The starting design is an antibody Fv, a paired heavy-chain and light-chain variable domain, set against an adhesin from Pseudoteredinibacter isoporae. All structures and binding effects here are model predictions, and experiments might show something different.

Target sequence: MKTKAILLVLATLLAGQSFATGKRNPGMICAENQFIEQLEFGYITNIQGGPDHGSAVLVHLSNGISVPLNYRFNANDRQGKAIIDALTLAFFSQRKVTLIDHYSNNCDDFDQLILPSP

Starting design: VH: QVKLVQSGAEVKKPGASVKVSCKASGYTLTDQYLAWVRQAPGQGLEWIGEINPKSGKTNYAQKFQGRATMTADTSTSTVYMELSSLRSEDTAVYYCARLNQPTLILFVWGQGTTVTVSS VL: DIQMTQSPSSLSASVGDRVTITCQASQDISNKLNWYQQKPGKAPKLLIYYAEYLQSGVPSRFSGSGSGTDYTFTISSLQPEDIATYYCQQGYSYPLTFGGGTKVEIK

Backbone model:
Amino acid sequence: MKTKAILLVLATLLAGQSFATGKRNPGMICAENQFIEQLEFGYITNIQGGPDHGSAVLVHLSNGISVPLNYRFNANDRQGKAIIDALTLAFFSQRKVTLIDHYSNNCDDFDQLILPSP
Amino acid sequence: QVKLVQSGAEVKKPGASVKVSCKASGYTLTDQYLAWVRQAPGQGLEWIGEINPKSGKTNYAQKFQGRATMTADTSTSTVYMELSSLRSEDTAVYYCARLNQPTLILFVWGQGTTVTVSS
Amino acid sequence: DIQMTQSPSSLSASVGDRVTITCQASQDISNKLNWYQQKPGKAPKLLIYYAEYLQSGVPSRFSGSGSGTDYTFTISSLQPEDIATYYCQQGYSYPLTFGGGTKVEIK
Repeated sequence: MKTKAILLVLATLLAGQSFATGKRNPGMICAENQFIEQLEFGYITNIQGGPDHGSAVLVHLSNGISVPLNYRFNANDRQGKAIIDALTLAFFSQRKVTLIDHYSNNCDDFDQLILPSP
Repeated sequence: QVKLVQSGAEVKKPGASVKVSCKASGYTLTDQYLAWVRQAPGQGLEWIGEINPKSGKTNYAQKFQGRATMTADTSTSTVYMELSSLRSEDTAVYYCARLNQPTLILFVWGQGTTVTVSS
Repeated sequence: DIQMTQSPSSLSASVGDRVTITCQASQDISNKLNWYQQKPGKAPKLLIYYAEYLQSGVPSRFSGSGSGTDYTFTISSLQPEDIATYYCQQGYSYPLTFGGGTKVEIK
């Protein structure tokens, strides 16, 4: 009796969700197949004349650009922790990275890290 | 808010030089490339070149090679574009814009600087 | 250099009309084609990148399509605020090059 009620609740919740179908936002490529030359963590003042977000992550790339991690995915978020771990691994292993911005599509920051296969 | 603010209008005689400034705010100048594009009256857009403000490296369109000089002053968050040996056909609005180097897309444009070259 | 041929050079249409602008590259540019809007007295503004993707904050009545050498920009229902000159630009290789522009007016 209780098992059927639990399955019905889960089924009605899942069945009641209508997921919109649509084309995935590809975002804007901010860096493509670049080495990380430097990672900065923590309180970083990297915007002249503007407020600073603290606990920031700034990635300096081999082509001479720098892109901060979107603050919505920083060190106190699970997704941010995963990105930071992957950035750190790529830095020490000298793996190429691709950085993509889906939030504003302008590369003021990035929200996706791609590590190519070895 | 990311913003590029340019210097004011200039009137020059043929053979002179002009130096236009582009001040960045809302981001760190050395994080991104900056490009210059011009537009003659009633005409389309023409890319002049780009600068990496971190390294000072430049890339100019062949038409401007030897006449255009781009420099960056990181202490004032300002990029400069100097055009020498001015001719009447250099009369244009000069824009700076942030260049997304991997994709060659221009955005965050300055307001433009009108340069008039007349005898 | 990659030449960008844009047509028409100008057009006049009524509010609510579908407007189509074309851009042809002198070689394959692999969908690295951008569309800018320039209102009178203003700097250009990016509308579309990678031939077909809307920049953040751009109304959905704007769209782009195409591949290879042939690209199309469409306004599905022209609005009074869409009076501008529109430019295509290839981002495939240096030097960056633009189409000649299309001036869009309301009749």

Residues are numbered sequentially along each chain. The heavy-chain CDR-H1 and CDR-H2 loops lie along the target strand that runs from Gly64 to Pro68, with a backbone hydrogen bond joining heavy-chain Asp31 to target Ser66. CDR-H3 covers target Met28 to Cys30 and reaches the loop holding Asn106 and Asp108. The light chain meets the target around Lys23, Pro26, Met28 and Asn105. Each mutant is compared with its parent, the best design up to that point.

## Light-chain Y53E

The light-chain Y53E mutant is expected to be a weaker binder than the parent. In CDR-L2, Tyr53 rests against target Lys23 and Pro26, whereas the mutant has no reliable modelled pose. Glutamate could in principle pair with lysine, but it probably cannot replace the broad surface of the ring.

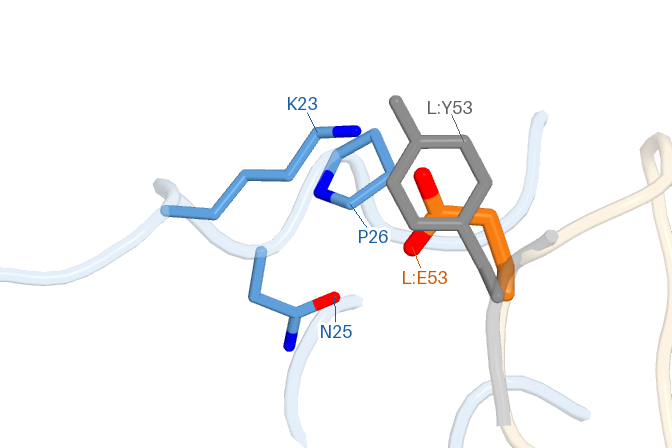
Light-chain Y53E is overlaid on the parent's pose near target Lys23, Asn25 and Pro26, with the old side chain gray, the new one orange and target residues blue. The close-ups each come from a single predicted structure, whose polar contacts are dashed; the description keeps to bonds found in a majority of the models.

## Heavy-chain Q32H

Heavy-chain Q32H leaves predicted binding about the same. Gln32 in CDR-H1 only grazes target Ser66, Val67 and Cys107, while histidine settles against Cys107. However, its neighbors Asp31 and Tyr33 lose their hydrogen bonds to the backbone of target Ser66 and Asn63. Gain and loss may cancel, and the parent stays.

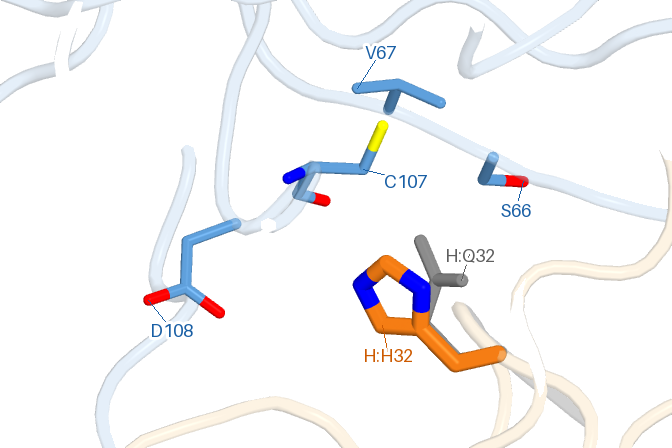
Heavy-chain Q32H is shown with target Ser66, Val67, Cys107 and Asp108.

## Heavy-chain N100G

With heavy-chain N100G, a weaker binder is expected. Asn100 in CDR-H3 hydrogen-bonds to the backbone of target Ile29. Glycine has no side chain to offer and may also loosen the loop, which could explain why the mutant's position on the target is uncertain.

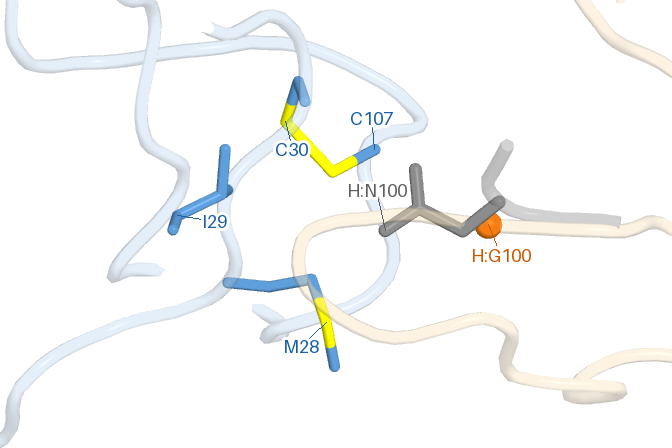
Heavy-chain N100G is overlaid on the parent's pose beside target Met28, Ile29, Cys30 and Cys107.

## Heavy-chain N52Q

The heavy-chain N52Q swap is expected to give a weaker binder. Asn52 in CDR-H2 just brushes target Asn63 and Gly64, and the mutant cannot be placed with confidence. Glutamine keeps the amide but adds a methylene group, so room here may be limited.

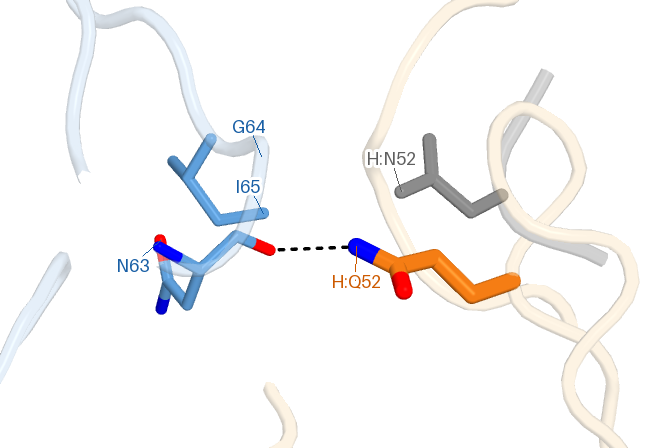
Heavy-chain N52Q appears with target Asn63, Gly64 and Ile65.

## Light-chain Y50F

Light-chain Y50F is also expected to be a weaker binder. Tyr50 in CDR-L2 makes only glancing contact with target Gly27, Met28 and Ile29, yet removing its hydroxyl leaves the pose in doubt. The contacts do not explain this result.

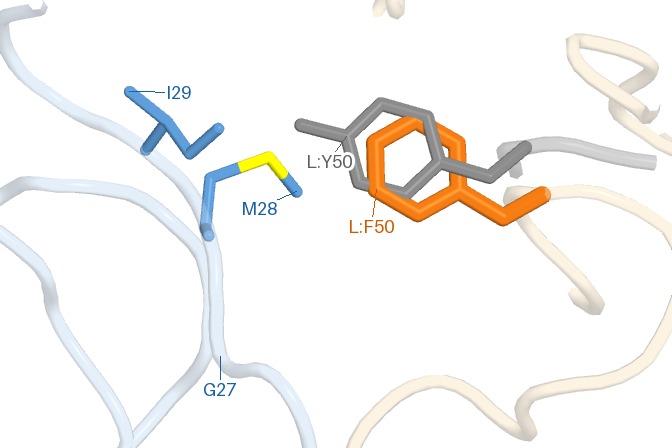
Light-chain Y50F is drawn beside target Gly27, Met28 and Ile29.

## Heavy-chain T103S

For heavy-chain T103S, the prediction is a weaker binder. Thr103 in CDR-H3 lightly touches target Met28 and Ile29, and no dependable pose emerges with serine. The missing methyl group may help shape the loop, though such faint contacts leave the cause unclear.

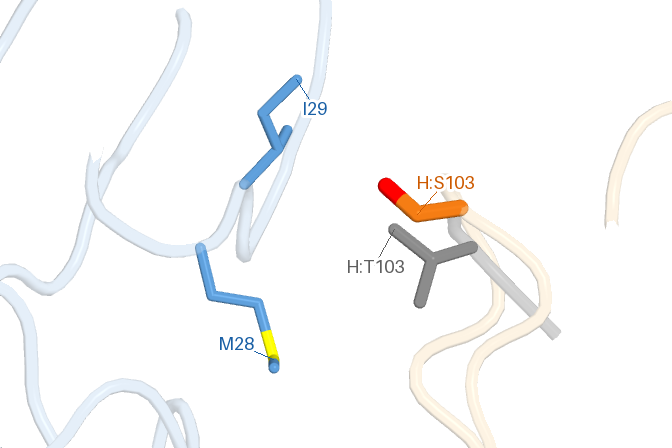
Heavy-chain T103S is shown next to target Met28 and Ile29.

## Heavy-chain S55K

The heavy-chain S55K mutant is expected to be a stronger binder. Ser55 in CDR-H2 has no lasting contact with the target. Lysine forms a salt bridge with target Glu37, hydrogen-bonds to the backbone of Ser62 and lies against Gly64. Nearby, heavy-chain Asn52 gains a hydrogen bond to the Gly64 backbone, and Lys54 gains bonds to target His60 and Ser66.

A long, positive side chain apparently reaches an acidic partner that serine cannot. This mutant becomes the parent.

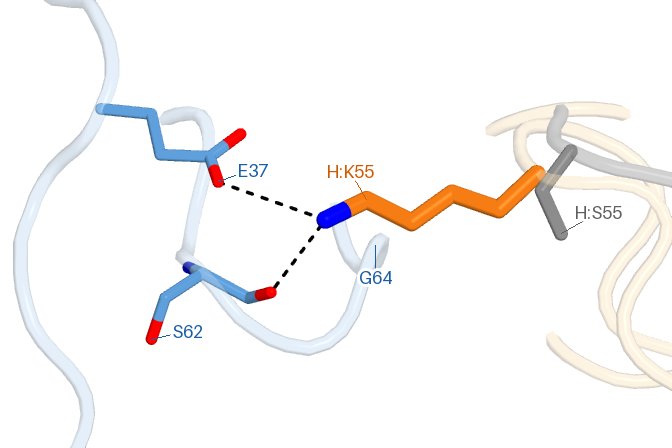
Heavy-chain S55K appears with target Glu37, Ser62 and Gly64.

## Heavy-chain P102F

Heavy-chain P102F is expected to be a much weaker binder. Pro102 in CDR-H3 sits against target Cys30 and Ala31, while the phenylalanine mutant finds no convincing pose. Proline is compact and restricts the backbone, so the swap may both crowd the site and relax the loop.

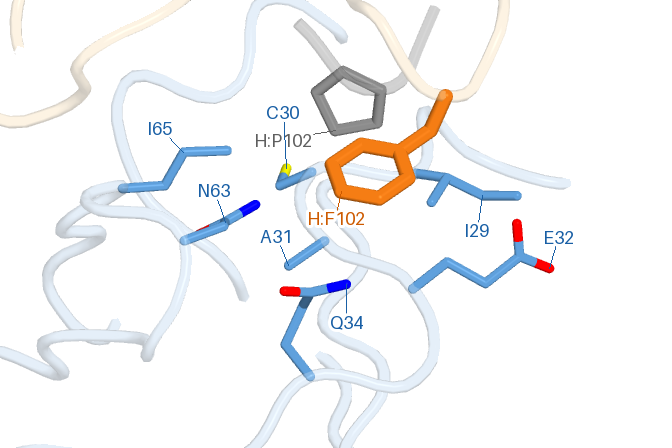
Heavy-chain P102F is shown among target Ile29 to Glu32, Gln34, Asn63 and Ile65.

## Heavy-chain N52S

A stronger binder is expected from heavy-chain N52S. In the parent, Asn52 hydrogen-bonds to the backbone of target Gly64; serine merely skims Asn63 and Gly64. Heavy-chain Leu29 now meets target Pro68, and Thr30 meets Val67 and Asp108. Meanwhile, heavy-chain Lys55 loses its bond to target Ser62, and light-chain Gln55 loses its hold on Asn105.

Together with the glutamine result, this suggests that a small residue at position 52 lets the neighboring loops seat better. The swap is carried forward alongside S55K.

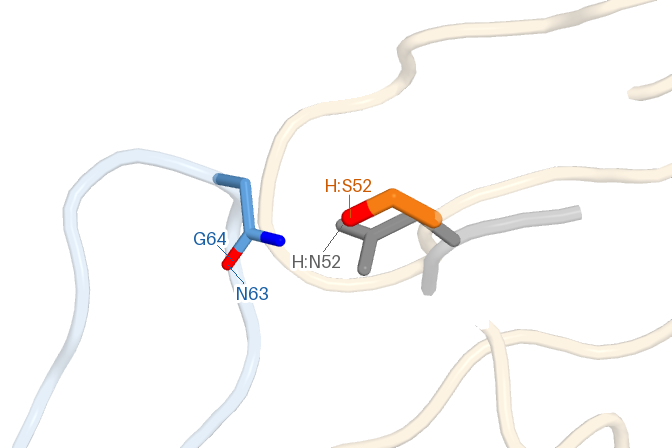
Heavy-chain N52S is drawn with target Asn63 and Gly64.

## Heavy-chain P102Y

The heavy-chain P102Y mutant is expected to be a far weaker binder. In this parent, Pro102 nestles among target Ile29, Cys30, Ala31 and Ile65. Tyrosine, like phenylalanine, leaves the pose unresolved, supporting the idea that a large aromatic ring does not fit.

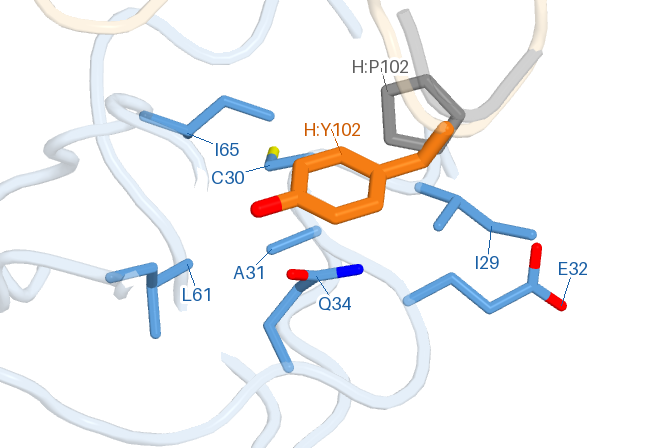
Heavy-chain P102Y is overlaid on the parent's pose amid target Ile29 to Glu32, Gln34, Leu61 and Ile65.

## Heavy-chain R98V

Swapping in valine, heavy-chain R98V, is expected to make a much weaker binder. Arg98 at the base of CDR-H3 forms a salt bridge with target Asp108. Valine has neither the reach nor the charge for this, and the mutant lacks a trustworthy pose. The charge pair is probably an important anchor.

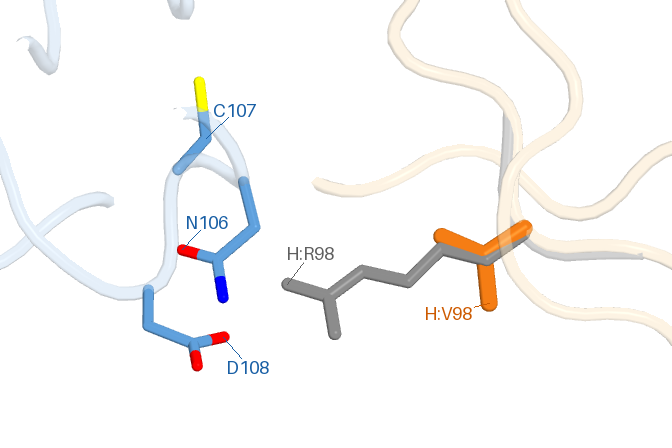
Heavy-chain R98V is overlaid on the parent's pose near target Asn106, Cys107 and Asp108.

## Heavy-chain T103I

Heavy-chain T103I gives what is expected to be a far weaker binder. Thr103 now lies against target Met28, but with isoleucine the complex cannot be modelled confidently. Since serine also fares poorly, the site may need threonine's combination of modest size, branching and a hydroxyl.

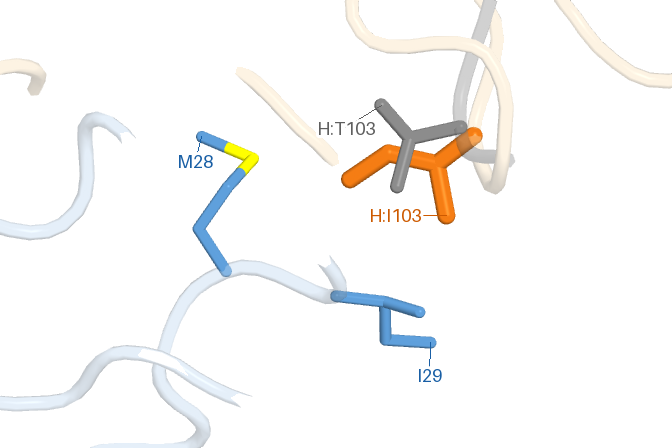
Heavy-chain T103I is overlaid on the parent's pose beside target Met28 and Ile29.

## Heavy-chain D31W

With heavy-chain D31W, the design is expected to be a stronger binder. Asp31 in CDR-H1 touches and hydrogen-bonds to target Ser66. Tryptophan keeps the backbone-to-backbone bond and spreads across target Ile47, Leu58, Ser66 and Pro68, a largely nonpolar patch that plausibly suits an indole ring better than a carboxylate.

Heavy-chain Leu29 and Thr30 give up their recent contacts. In exchange, heavy-chain Lys55 meets target Asn63, heavy-chain Phe107 meets Asn105, and light-chain Gln55 regains its bond to the Asn105 backbone. The new parent carries D31W, N52S and S55K.

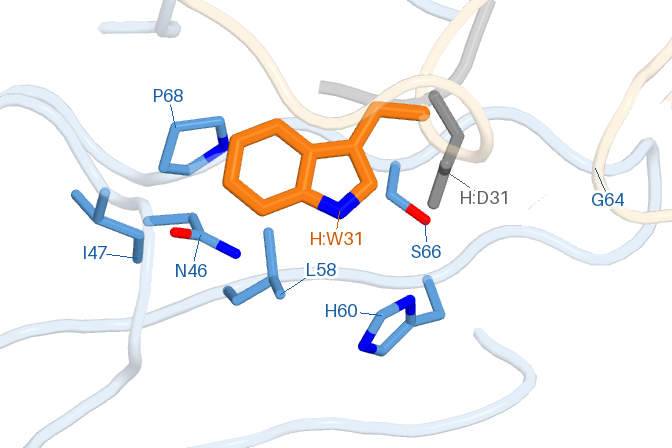
Heavy-chain D31W is shown with target Asn46, Ile47, Leu58, His60, Gly64, Ser66 and Pro68.

## Light-chain Q55M

Light-chain Q55M is expected to bind about as well as the parent. Gln55 in CDR-L2 hydrogen-bonds to the backbone of target Asn105, which methionine only grazes, and heavy-chain Phe107 also slips away from Asn105. These contacts seem to contribute little, and the parent is retained.

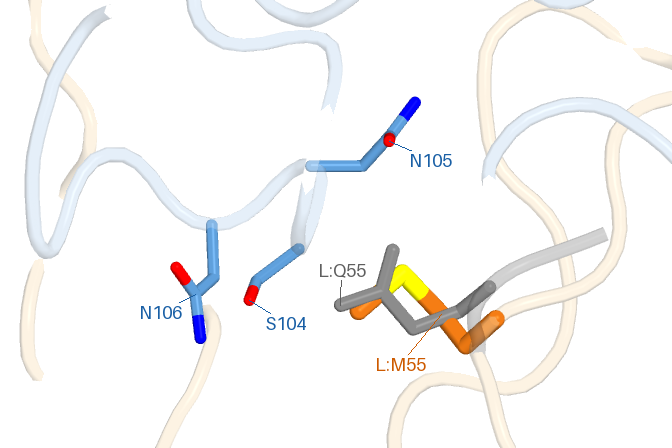
Light-chain Q55M appears beside target Ser104, Asn105 and Asn106.

## Heavy-chain F107L

No clear change in binding is expected from heavy-chain F107L. Phe107 in CDR-H3 covers target Met28, Asn105 and Asn106, and leucine still reaches Met28 and Asn106. Heavy-chain Thr103 picks up target Ile29, while heavy-chain Lys55 leaves Asn63. An aliphatic side chain appears sufficient here but offers no advantage, so phenylalanine stays.

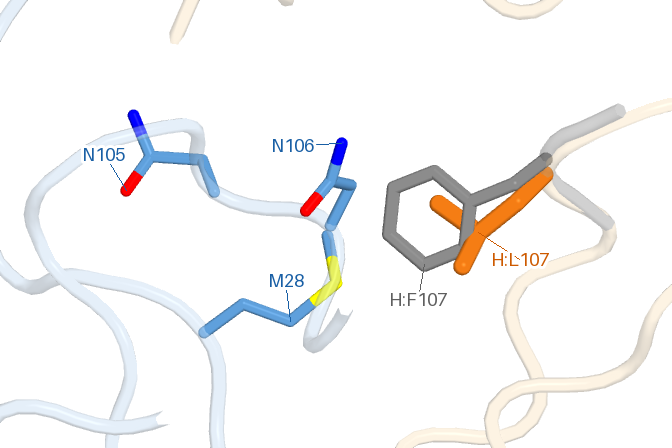
Heavy-chain F107L is drawn with target Met28, Asn105 and Asn106.

## Heavy-chain W31I

The heavy-chain W31I mutant is expected to be a weaker binder. Isoleucine preserves the backbone bond to target Ser66 but loses tryptophan's packing against Ile47, Leu58, Ser66 and Pro68. Heavy-chain Gln32 gains a bond to the backbone of target Cys107, while Pro102 and Phe107 lose touch with target Ile65 and Asn105, respectively. Isoleucine is probably too small to span the patch.

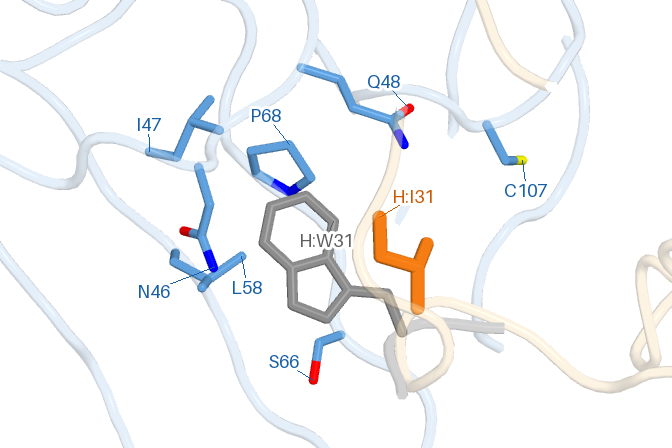
Heavy-chain W31I is shown among target Asn46 to Gln48, Leu58, Ser66, Pro68 and Cys107.

## Heavy-chain W31L

For heavy-chain W31L, a weaker binder is expected. Leucine contacts target Val67 and Asp108 instead of the patch under tryptophan, and the backbone bond to Ser66 disappears. Heavy-chain Phe107 and light-chain Gln55 also release target Asn105. Hydrophobicity alone seems insufficient at this position, and tryptophan remains.

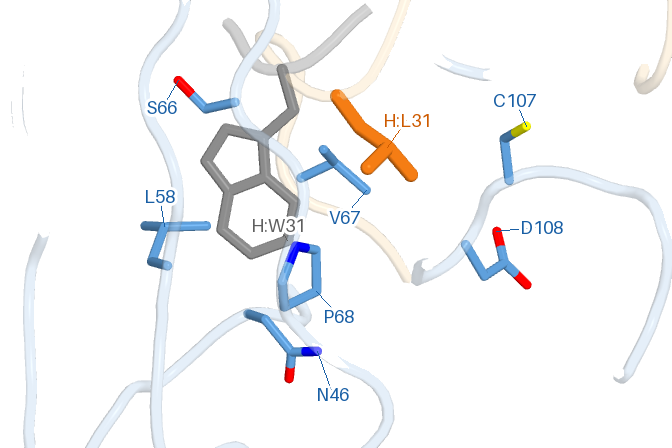
Heavy-chain W31L appears with target Asn46, Leu58, Ser66 to Pro68, Cys107 and Asp108.

## What this target wants from a binder

The best design combines heavy-chain D31W, N52S and S55K. It has a confidently modelled interface and is expected to be a much stronger binder than the starting design.

Final design: VH: QVKLVQSGAEVKKPGASVKVSCKASGYTLTWQYLAWVRQAPGQGLEWIGEISPKKGKTNYAQKFQGRATMTADTSTSTVYMELSSLRSEDTAVYYCARLNQPTLILFVWGQGTTVTVSS VL: DIQMTQSPSSLSASVGDRVTITCQASQDISNKLNWYQQKPGKAPKLLIYYAEYLQSGVPSRFSGSGSGTDYTFTISSLQPEDIATYYCQQGYSYPLTFGGGTKVEIK

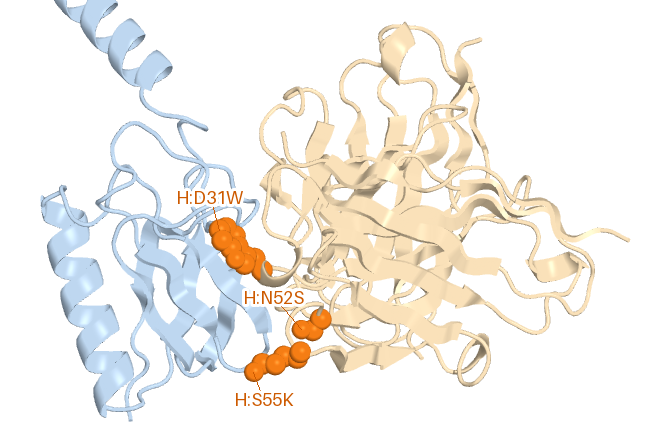
The whole final complex is shown with the target pale blue, the binder pale orange and side chains that differ from the start as orange spheres.

On the heavy chain, the predictions favor a broad aromatic residue at position 31, with tryptophan covering target Ile47, Leu58 and Pro68 while its backbone pairs with Ser66. They favor long, positive side chains at 55 and 98, facing target Glu37 and Asp108, and a small serine at 52. CDR-H3 does best with Asn100 bonded to the target Ile29 backbone, compact Pro102 against Ile29 to Ala31, and threonine at 103. On the light chain, Tyr53 against target Pro26 and Tyr50 are both worth keeping.

Heavy-chain positions 32 and 107 and light-chain position 55 tolerate the swaps tried without a predicted gain. The predictions argue most strongly against aromatic rings at heavy-chain 102, isoleucine at 103 and replacing Arg98 with valine. They also disfavor lengthening heavy-chain 52, trimming 100 or 103, and exchanging Trp31 for a smaller aliphatic residue.